# Designing a nanobody against ribonuclease VapC9

The target is the archaeal ribonuclease VapC9: MKKILLDANFLLLPFESKLDLFGEIERIVGEPHSFFTTKSVKLELERFADLKNKKAVAAGCALSYLLPKIALIEDAGYADDSLFALAKKEKFIVCTNDAGLRSRLRAEKIPTIIMRNHKLALL

The starting nanobody, numbered sequentially along its chain: QVQLQESGGGLVQAGGSLRLSCAASGSTSSIVFTGWYRQAPGKQRELLASIISNGNIKYADSVKDRFTISRDNAKNTVYLQINSLKPEDTAVYYCNSYTYTPESPLTEYWGQGTQVTVSS

Computed backbone of the complex, before any changes:
């Protein structure tokens, strides 16, 4: 059972671009899997939803339509640090486009899903 | 394709109330967000209140104790009740919606606006 850990910006992608997020991850992973995010990521989305722009609309949609379909892991601190710590402790595939987090994950040889040119890729 | 039409504006005395309506037509089942904005002359357009399709509502701090947003799904209409009106509430009020489907990301639509004028 593969464990897929989603950052805040990945949860916005279905609403900001033409992307079937869960379907594309299923295609790329190709084996049984479960989706996860963290409380700190949820809090980040809640802060986005308080903004006065298109990102706020996307965050509200993510909170309402995506979060109920994925498992929520209790954590503390900043979202990127917590996602990294979880991925070091357990076998997660991490979904992120953040350059800093990607660099840290690569250094630990943790598999990462990114979005490039409107498509998802497993690194 | 969504079309939005605002109504319910007009001239009202300070302290009065109006109910603005935003009627949606077209592909209304794909609407995921509706927001009410206003723009006074020489000012930036500001978001006042919003409702997403699951019913979650948000208000700007400046209006949250005087304005109430609501939705009638059978009529595809979103309302803004605006109470205790002040001359500084004078503006054109606009309805905005976003649509979403798995095949189409968020797409923005605006109505033409309805004038609210509050006299002292």
């Amino acid at each position: 059972m593969k464990k897929i850990l989603l950052d805040a910006n990945f949860l916005l992608l279905p609403f900001e671009s033409k992307l079937d997020l869960f379907g594309e991850i299923e295609r790329i992973v190709g084996e049984p899997h479960s989706f996860f995010t963290t409380k700190s990521v949820k809090l980040e989305l809640e802060r986005f939803a308080d903004l006065k722009n298109k990102k706020a609309v996307a965050a509200g949609c993510a909170l309402s339509y995506l979060l109920p379909k994925i498992a929520l892991i209790e954590d503390a601190g900043y979202a990127d640090d917590s996602l990294f710590a979880l991925a070091k402790k357990e076998k997660f595939i991490v979904c992120t486009n953040d350059a800093g987090l990607r660099s840290r994950l690569r250094a630990e040889k943790i598999p990462t899903i990114i979005m490039r040119n409107h498509k998802l890729a497993l690194l | 394709q969504v079309q939005l039409q605002e109504s319910g504006g007009g001239l009202v005395q300070a302290g009065g109330s109006l109910r603005l309506s935003c009627a949606a037509s077209g592909s209304t089942s794909s609407i995921v967000f509706t927001g009410w904005y206003r723009q006074a002359p020489g000012k930036q357009r500001e978001l006042l209140a919003s409702i997403i399709s699951n019913g979650n509502i948000k208000y700007a701090d400046s209006v949250k104790d005087r304005f109430t947003i609501s939705r009638d799904n059978a009529k595809n209409t979103v309302y803004l009740q605006i109470n205790s009106l002040k001359p500084e509430d004078t503006a054109v009020y606009y309805c905005n919606s976003y649509t979403y489907t798995p095949e189409s990301p968020l797409t923005e639509y605006w109505g033409q606006g309805t004038q609210v004028t509050v006299s002292s």

All structures and binding outcomes here are computer predictions, not measurements.

Step 1. Mutating the nanobody's phenylalanine 33 to tyrosine and tyrosine 100 to tryptophan makes the predicted interaction stronger. Residue 33, in the CDR1 loop, rests against target Val57 either way. In CDR3, Trp100 keeps the hydrogen bond to the target's Pro14 backbone and the packing against Phe15. Its larger ring may suit this nonpolar patch, though either mutation could be responsible. Both enter the parent sequence.

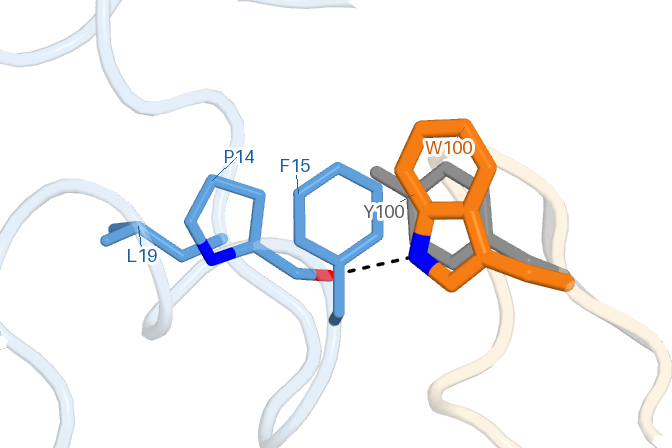
Tyrosine 100 (gray) to tryptophan (orange), with target Pro14, Phe15 and Leu19 in blue. Throughout, dashed lines are the polar contacts of just the one model drawn; the description keeps to bonds found in a majority of the models.

Step 2. Changing tryptophan 100 to methionine greatly weakens the modelled association, leaving no reliable placement on the target. Methionine has neither a ring to set against target Phe15 nor a side-chain donor for the Pro14 backbone, so being hydrophobic is probably not enough. Trp100 stays.

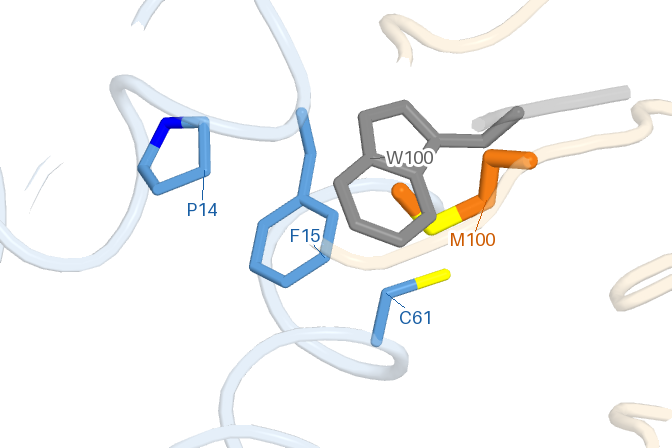
Tryptophan 100 to methionine, beside target Pro14, Phe15 and Cys61.

Step 3. Together, isoleucine 52 to phenylalanine and leucine 106 to glutamate appear to strongly disfavor binding in the model. No credible complex forms. In the parent sequence, Ile52 of CDR2 touches target Gly60, while Leu106 of CDR3 nestles among target Phe15, Val57 and Ala58. Burying a charge there is probably costly, and the pair is dropped.

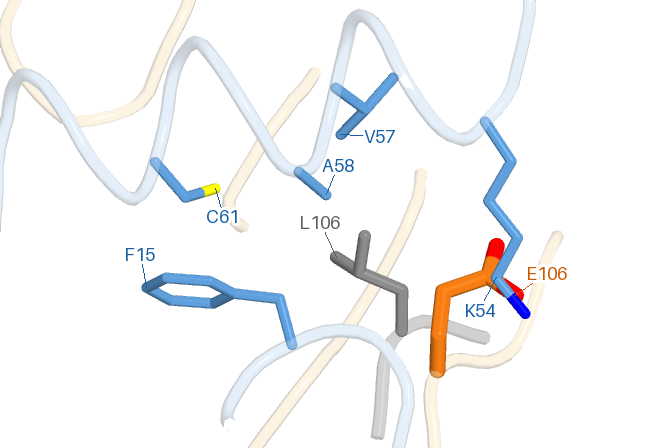
Leucine 106 to glutamate, overlaid on the earlier pose among target Phe15, Val57 and Ala58.

Step 4. Mutating valine 32 to tryptophan and tyrosine 33 to histidine is predicted to be highly detrimental. The original CDR1 pair covers target Cys61, Tyr65 and Val57, whereas the variant cannot be placed with confidence. Tryptophan may be too bulky, or histidine too polar, for this helical surface. Neither is kept.

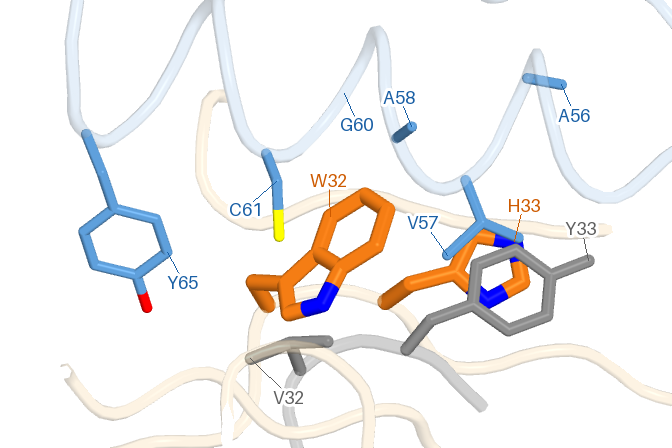
Valine 32 to tryptophan and tyrosine 33 to histidine, near target Val57, Cys61 and Tyr65.

Step 5. The outcome of serine 53 to leucine with tyrosine 98 to glutamate is a large loss of predicted binding. Beforehand, Ser53 in CDR2 hydrogen-bonds to target Tyr65, and Tyr98 in CDR3 lies against target Lys54 and Val57. Afterward, no convincing binding mode remains, which could reflect losing the serine hydroxyl, the aromatic ring or both. The parent sequence stands.

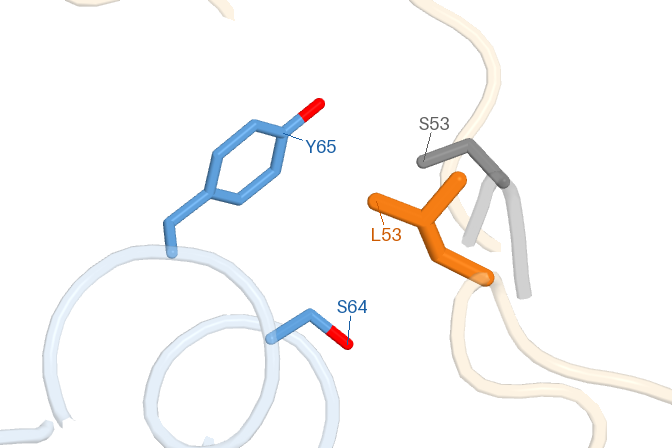
Serine 53 to leucine, next to target Ser64 and Tyr65.

Step 6. Changing tryptophan 100 to tyrosine and leucine 106 to isoleucine makes the computed interaction far weaker, with no dependable pose. Both parent residues press on target Phe15, and Leu106 also forms a backbone-to-backbone hydrogen bond with it. The starting design accommodates Tyr100, so isoleucine's branching near the backbone is a plausible, unproven cause. Both mutations are discarded.

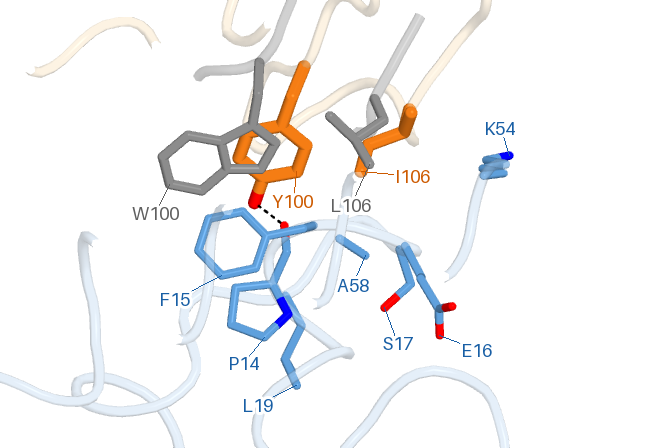
Tryptophan 100 to tyrosine and leucine 106 to isoleucine, with target Pro14, Phe15 and Ala58.

Step 7. Mutating proline 105 to threonine and leucine 106 to methionine sharply weakens the predicted association. The parent's Pro105 leans on target Ser17, just before Leu106 tucks against the target, but the variant's position is uncertain. Two more flexible residues may loosen this stretch of CDR3. Neither carries forward.

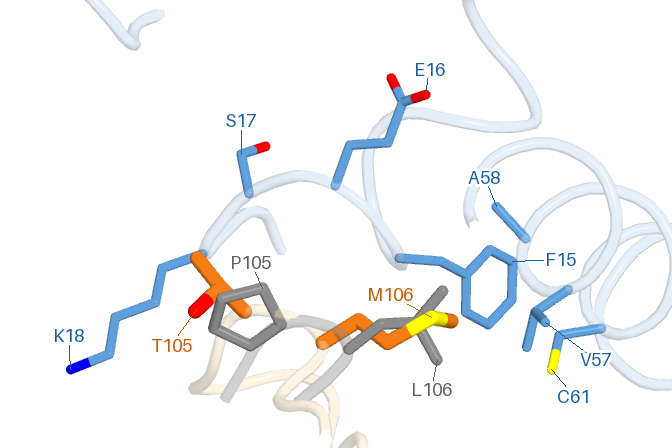
Proline 105 to threonine and leucine 106 to methionine, near target Phe15, Ser17 and Val57.

Step 8. Taken together, isoleucine 52 to phenylalanine and glutamate 103 to aspartate appear binding-neutral in the model. Phe52 retains the contact with target Gly60 and also reaches Cys61, while either acid at CDR3 position 103 only grazes target Lys18. The added contact brings no evident benefit, and the parent sequence is unchanged.

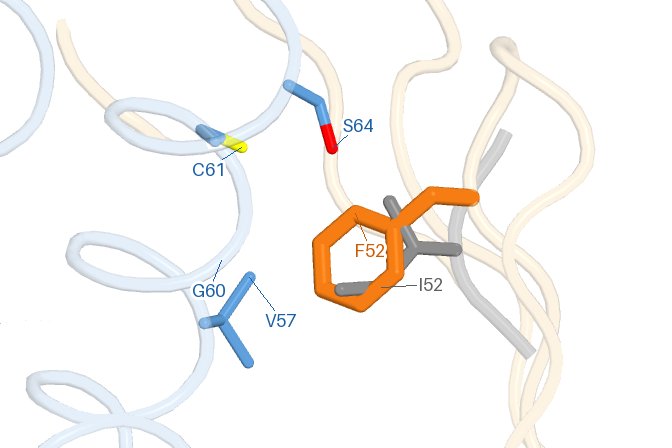
Isoleucine 52 to phenylalanine, beside target Val57, Gly60 and Cys61.

Step 9. Proline 105 to threonine alone is expected to be detrimental to binding. Threonine touches target Glu16, Ser17 and Lys18, where proline meets just Ser17, so broader contact does not explain the result. Proline's rigid ring may help hold the loop in shape, and it stays.

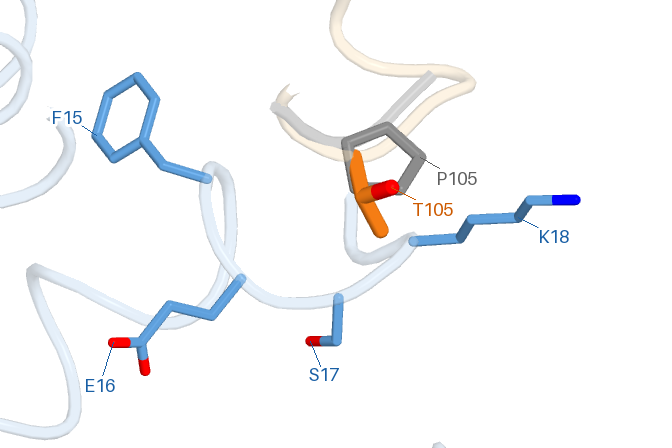
Proline 105 to threonine, alongside target Glu16, Ser17 and Lys18.

Step 10. The outcome of serine 53 to isoleucine is a gain in predicted binding. A hydrogen bond to target Tyr65 gives way to packing against Cys61 and Tyr65, suggesting that this helix face prefers a nonpolar partner. The nanobody's Asn54 loses its hydrogen bond to target Ser64 but meets Gly60, and its Lys58 adds packing against target Asp50. Ile53 joins the parent sequence.

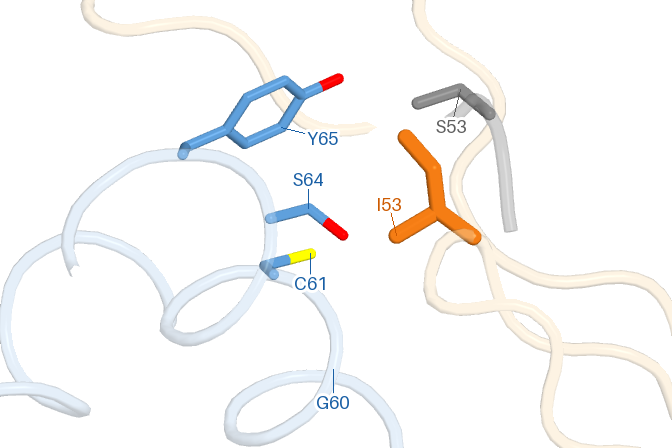
Serine 53 to isoleucine, with target Cys61, Ser64 and Tyr65.

Step 11. Changing valine 32 to isoleucine and leucine 106 to lysine makes the modelled interaction much weaker, and no trustworthy complex emerges. In the parent sequence, Val32 touches target Cys61, and Leu106 sits among target Phe15, Lys54, Val57 and Ala58. Lysine would bring a positive charge into a largely nonpolar site beside another lysine, a likely penalty, although Ile32 may contribute. Both are rejected.

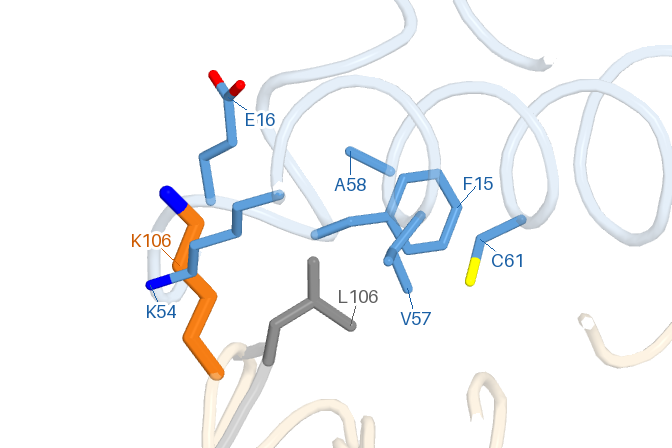
Leucine 106 to lysine, overlaid on the earlier pose among target Phe15, Lys54 and Val57.

Step 12. Mutating asparagine 56 to valine and proline 105 to leucine greatly weakens the computed association. In CDR2, Val56 trades a hydrogen bond to the target's Ala49 backbone for simple packing, while Leu105 reaches target Lys18 as well as Ser17. The nanobody also loses the Leu106 backbone bond to target Phe15, the Tyr98 contact with target Val57 and the framework Leu47 contact with target Lys52. The disturbance seems to spread across the interface, and neither mutation is kept.

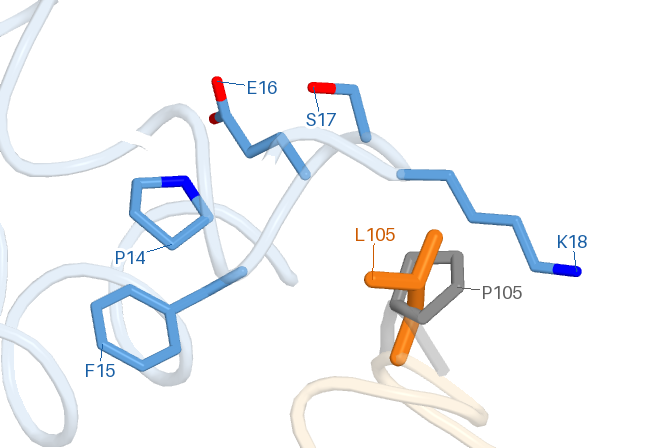
Proline 105 to leucine, near target Phe15, Ser17 and Lys18.

Step 13. On the current parent sequence, isoleucine 52 to phenylalanine and glutamate 103 to aspartate appear to favor predicted binding. Ile52 touches target Ala56, Val57 and Gly60, Phe52 only Gly60, and residue 103 still just brushes target Lys18. The nanobody's Asn54 regains its hydrogen bond to target Ser64 and leaves Gly60, while its Ile53 leaves target Cys61. The same pair is neutral in step 8, so its benefit seems to depend on Ile53, perhaps through that restored bond. Both mutations are kept.

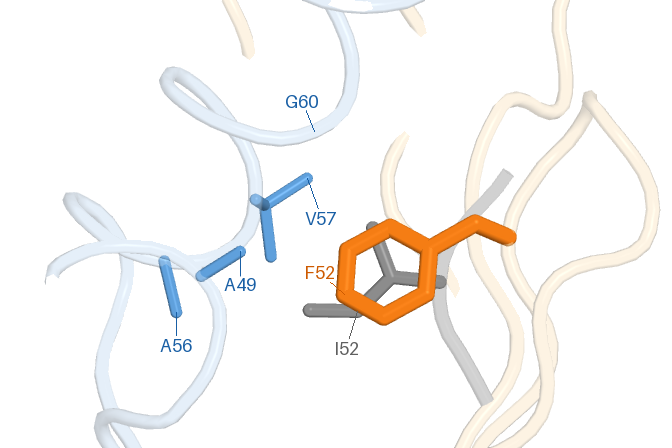
Isoleucine 52 to phenylalanine, with target Ala56, Val57 and Gly60.

Step 14. Changing lysine 58 to asparagine and tyrosine 98 to phenylalanine is predicted to be very detrimental. Lys58 in CDR2 forms a salt bridge with target Asp50 and lies against Ala49, whereas the short, neutral asparagine hardly reaches either. Phe98 preserves the packing on target Lys54 and Val57, which points to the lost salt bridge as the likelier cause, though Leu106 also loses its packing on target Lys54. The pair is set aside.

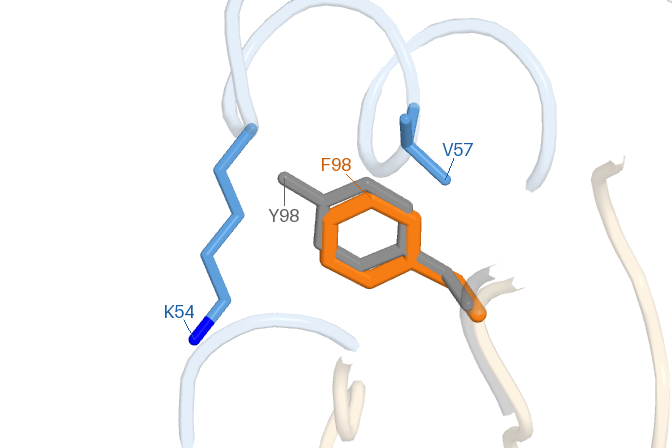
Tyrosine 98 to phenylalanine, beside target Lys54 and Val57.

Step 15. The outcome of isoleucine 53 to serine with tryptophan 100 to tyrosine is a large loss of computed binding, with no well-defined pose. Both parent residues now touch target Tyr65, and smaller side chains may cover it less well. Yet the starting design docks with Ser53 and Tyr100, so the surrounding sequence probably matters too. Ile53 and Trp100 remain.

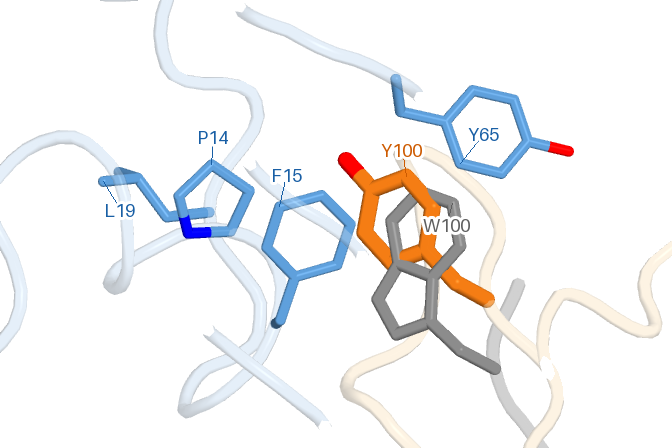
Tryptophan 100 to tyrosine, with target Pro14, Phe15 and Tyr65.

Step 16. Leucine 106 to phenylalanine makes the predicted interaction far weaker, leaving the nanobody without a reliable placement. Leucine fits among target Phe15, Lys54, Val57 and Ala58, with its backbone hydrogen-bonded to the first two. Phenylalanine is also hydrophobic, so the site seems to select for shape as well. Leu106 stays.

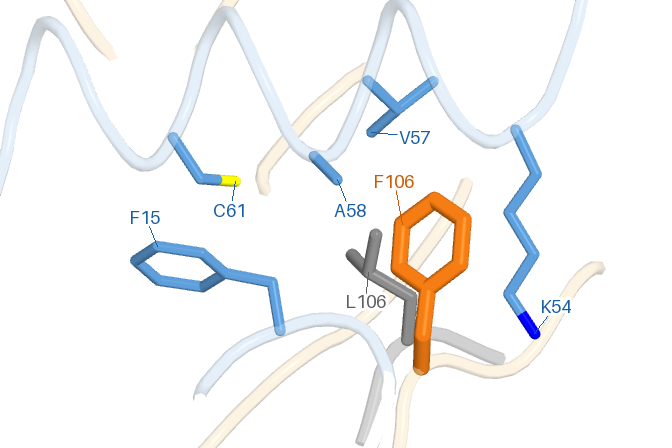
Leucine 106 to phenylalanine, overlaid on the earlier pose among target Phe15, Lys54, Val57 and Ala58.

Step 17. Mutating tyrosine 33 to asparagine and proline 105 to tyrosine severely weakens the modelled association. Residue 33 still touches target Val57, and Tyr105 adds target Lys18 to the Ser17 contact, so the contacts offer no clear explanation. Lost aromatic surface or loop rigidity may be responsible. Neither mutation is adopted.

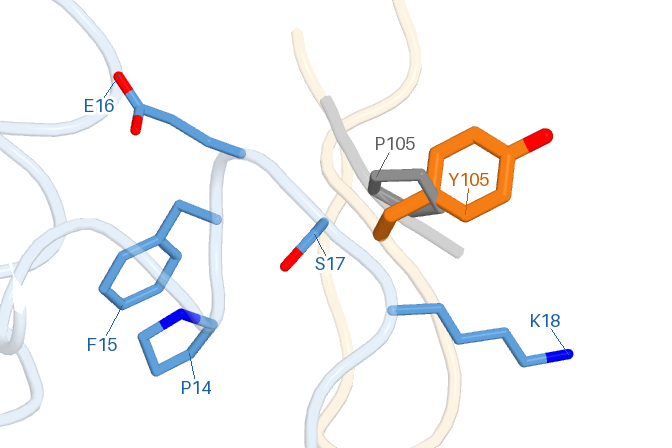
Proline 105 to tyrosine, near target Glu16, Ser17 and Lys18.

The best design comes from step 13 and carries Tyr33, Phe52, Ile53, Trp100 and Asp103. It is predicted to bind far better than the starting nanobody, through a confidently modelled interface.

Its sequence is: QVQLQESGGGLVQAGGSLRLSCAASGSTSSIVYTGWYRQAPGKQRELLASIFINGNIKYADSVKDRFTISRDNAKNTVYLQINSLKPEDTAVYYCNSYTWTPDSPLTEYWGQGTQVTVSS

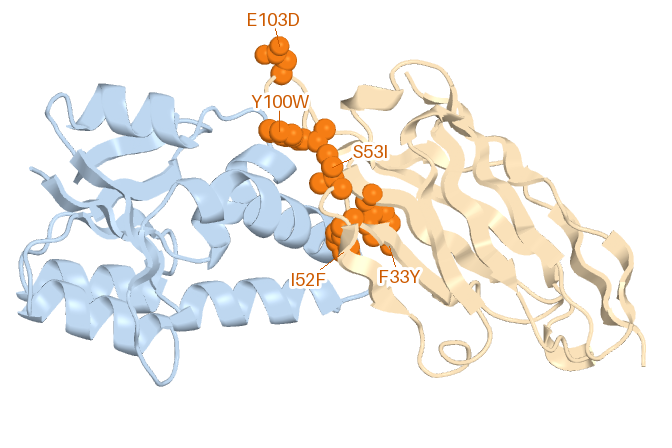
The final complex, with the target pale blue, the nanobody pale orange and the side chains that differ from the start as orange spheres.

The predictions favor a binder that covers the target's Phe15 and the helix face from Val57 to Tyr65 with well-fitted nonpolar side chains. In CDR3, that means leucine at 106, proline at 105 and tryptophan at 100, which offers both a broad ring and a hydrogen bond to the target's Pro14 backbone. Along the helix, they favor isoleucine over serine at binder position 53 and, once it is present, Phe52 with Asp103. The best design also retains a compact Val32, aromatic rings at 33 and 98 against target Val57, and two polar links: Lys58 to target Asp50 and Asn54 to target Ser64.

The clearest thing to avoid is replacing the binder's Leu106. Every variant that does so fares far worse in prediction, although only phenylalanine is tested alone. Methionine at 100 and threonine at 105 are each disfavored, and paired mutations suggest caution about adding bulk at 32, placing histidine or asparagine at 33, putting an acid at 98 or removing the positive charge at 58.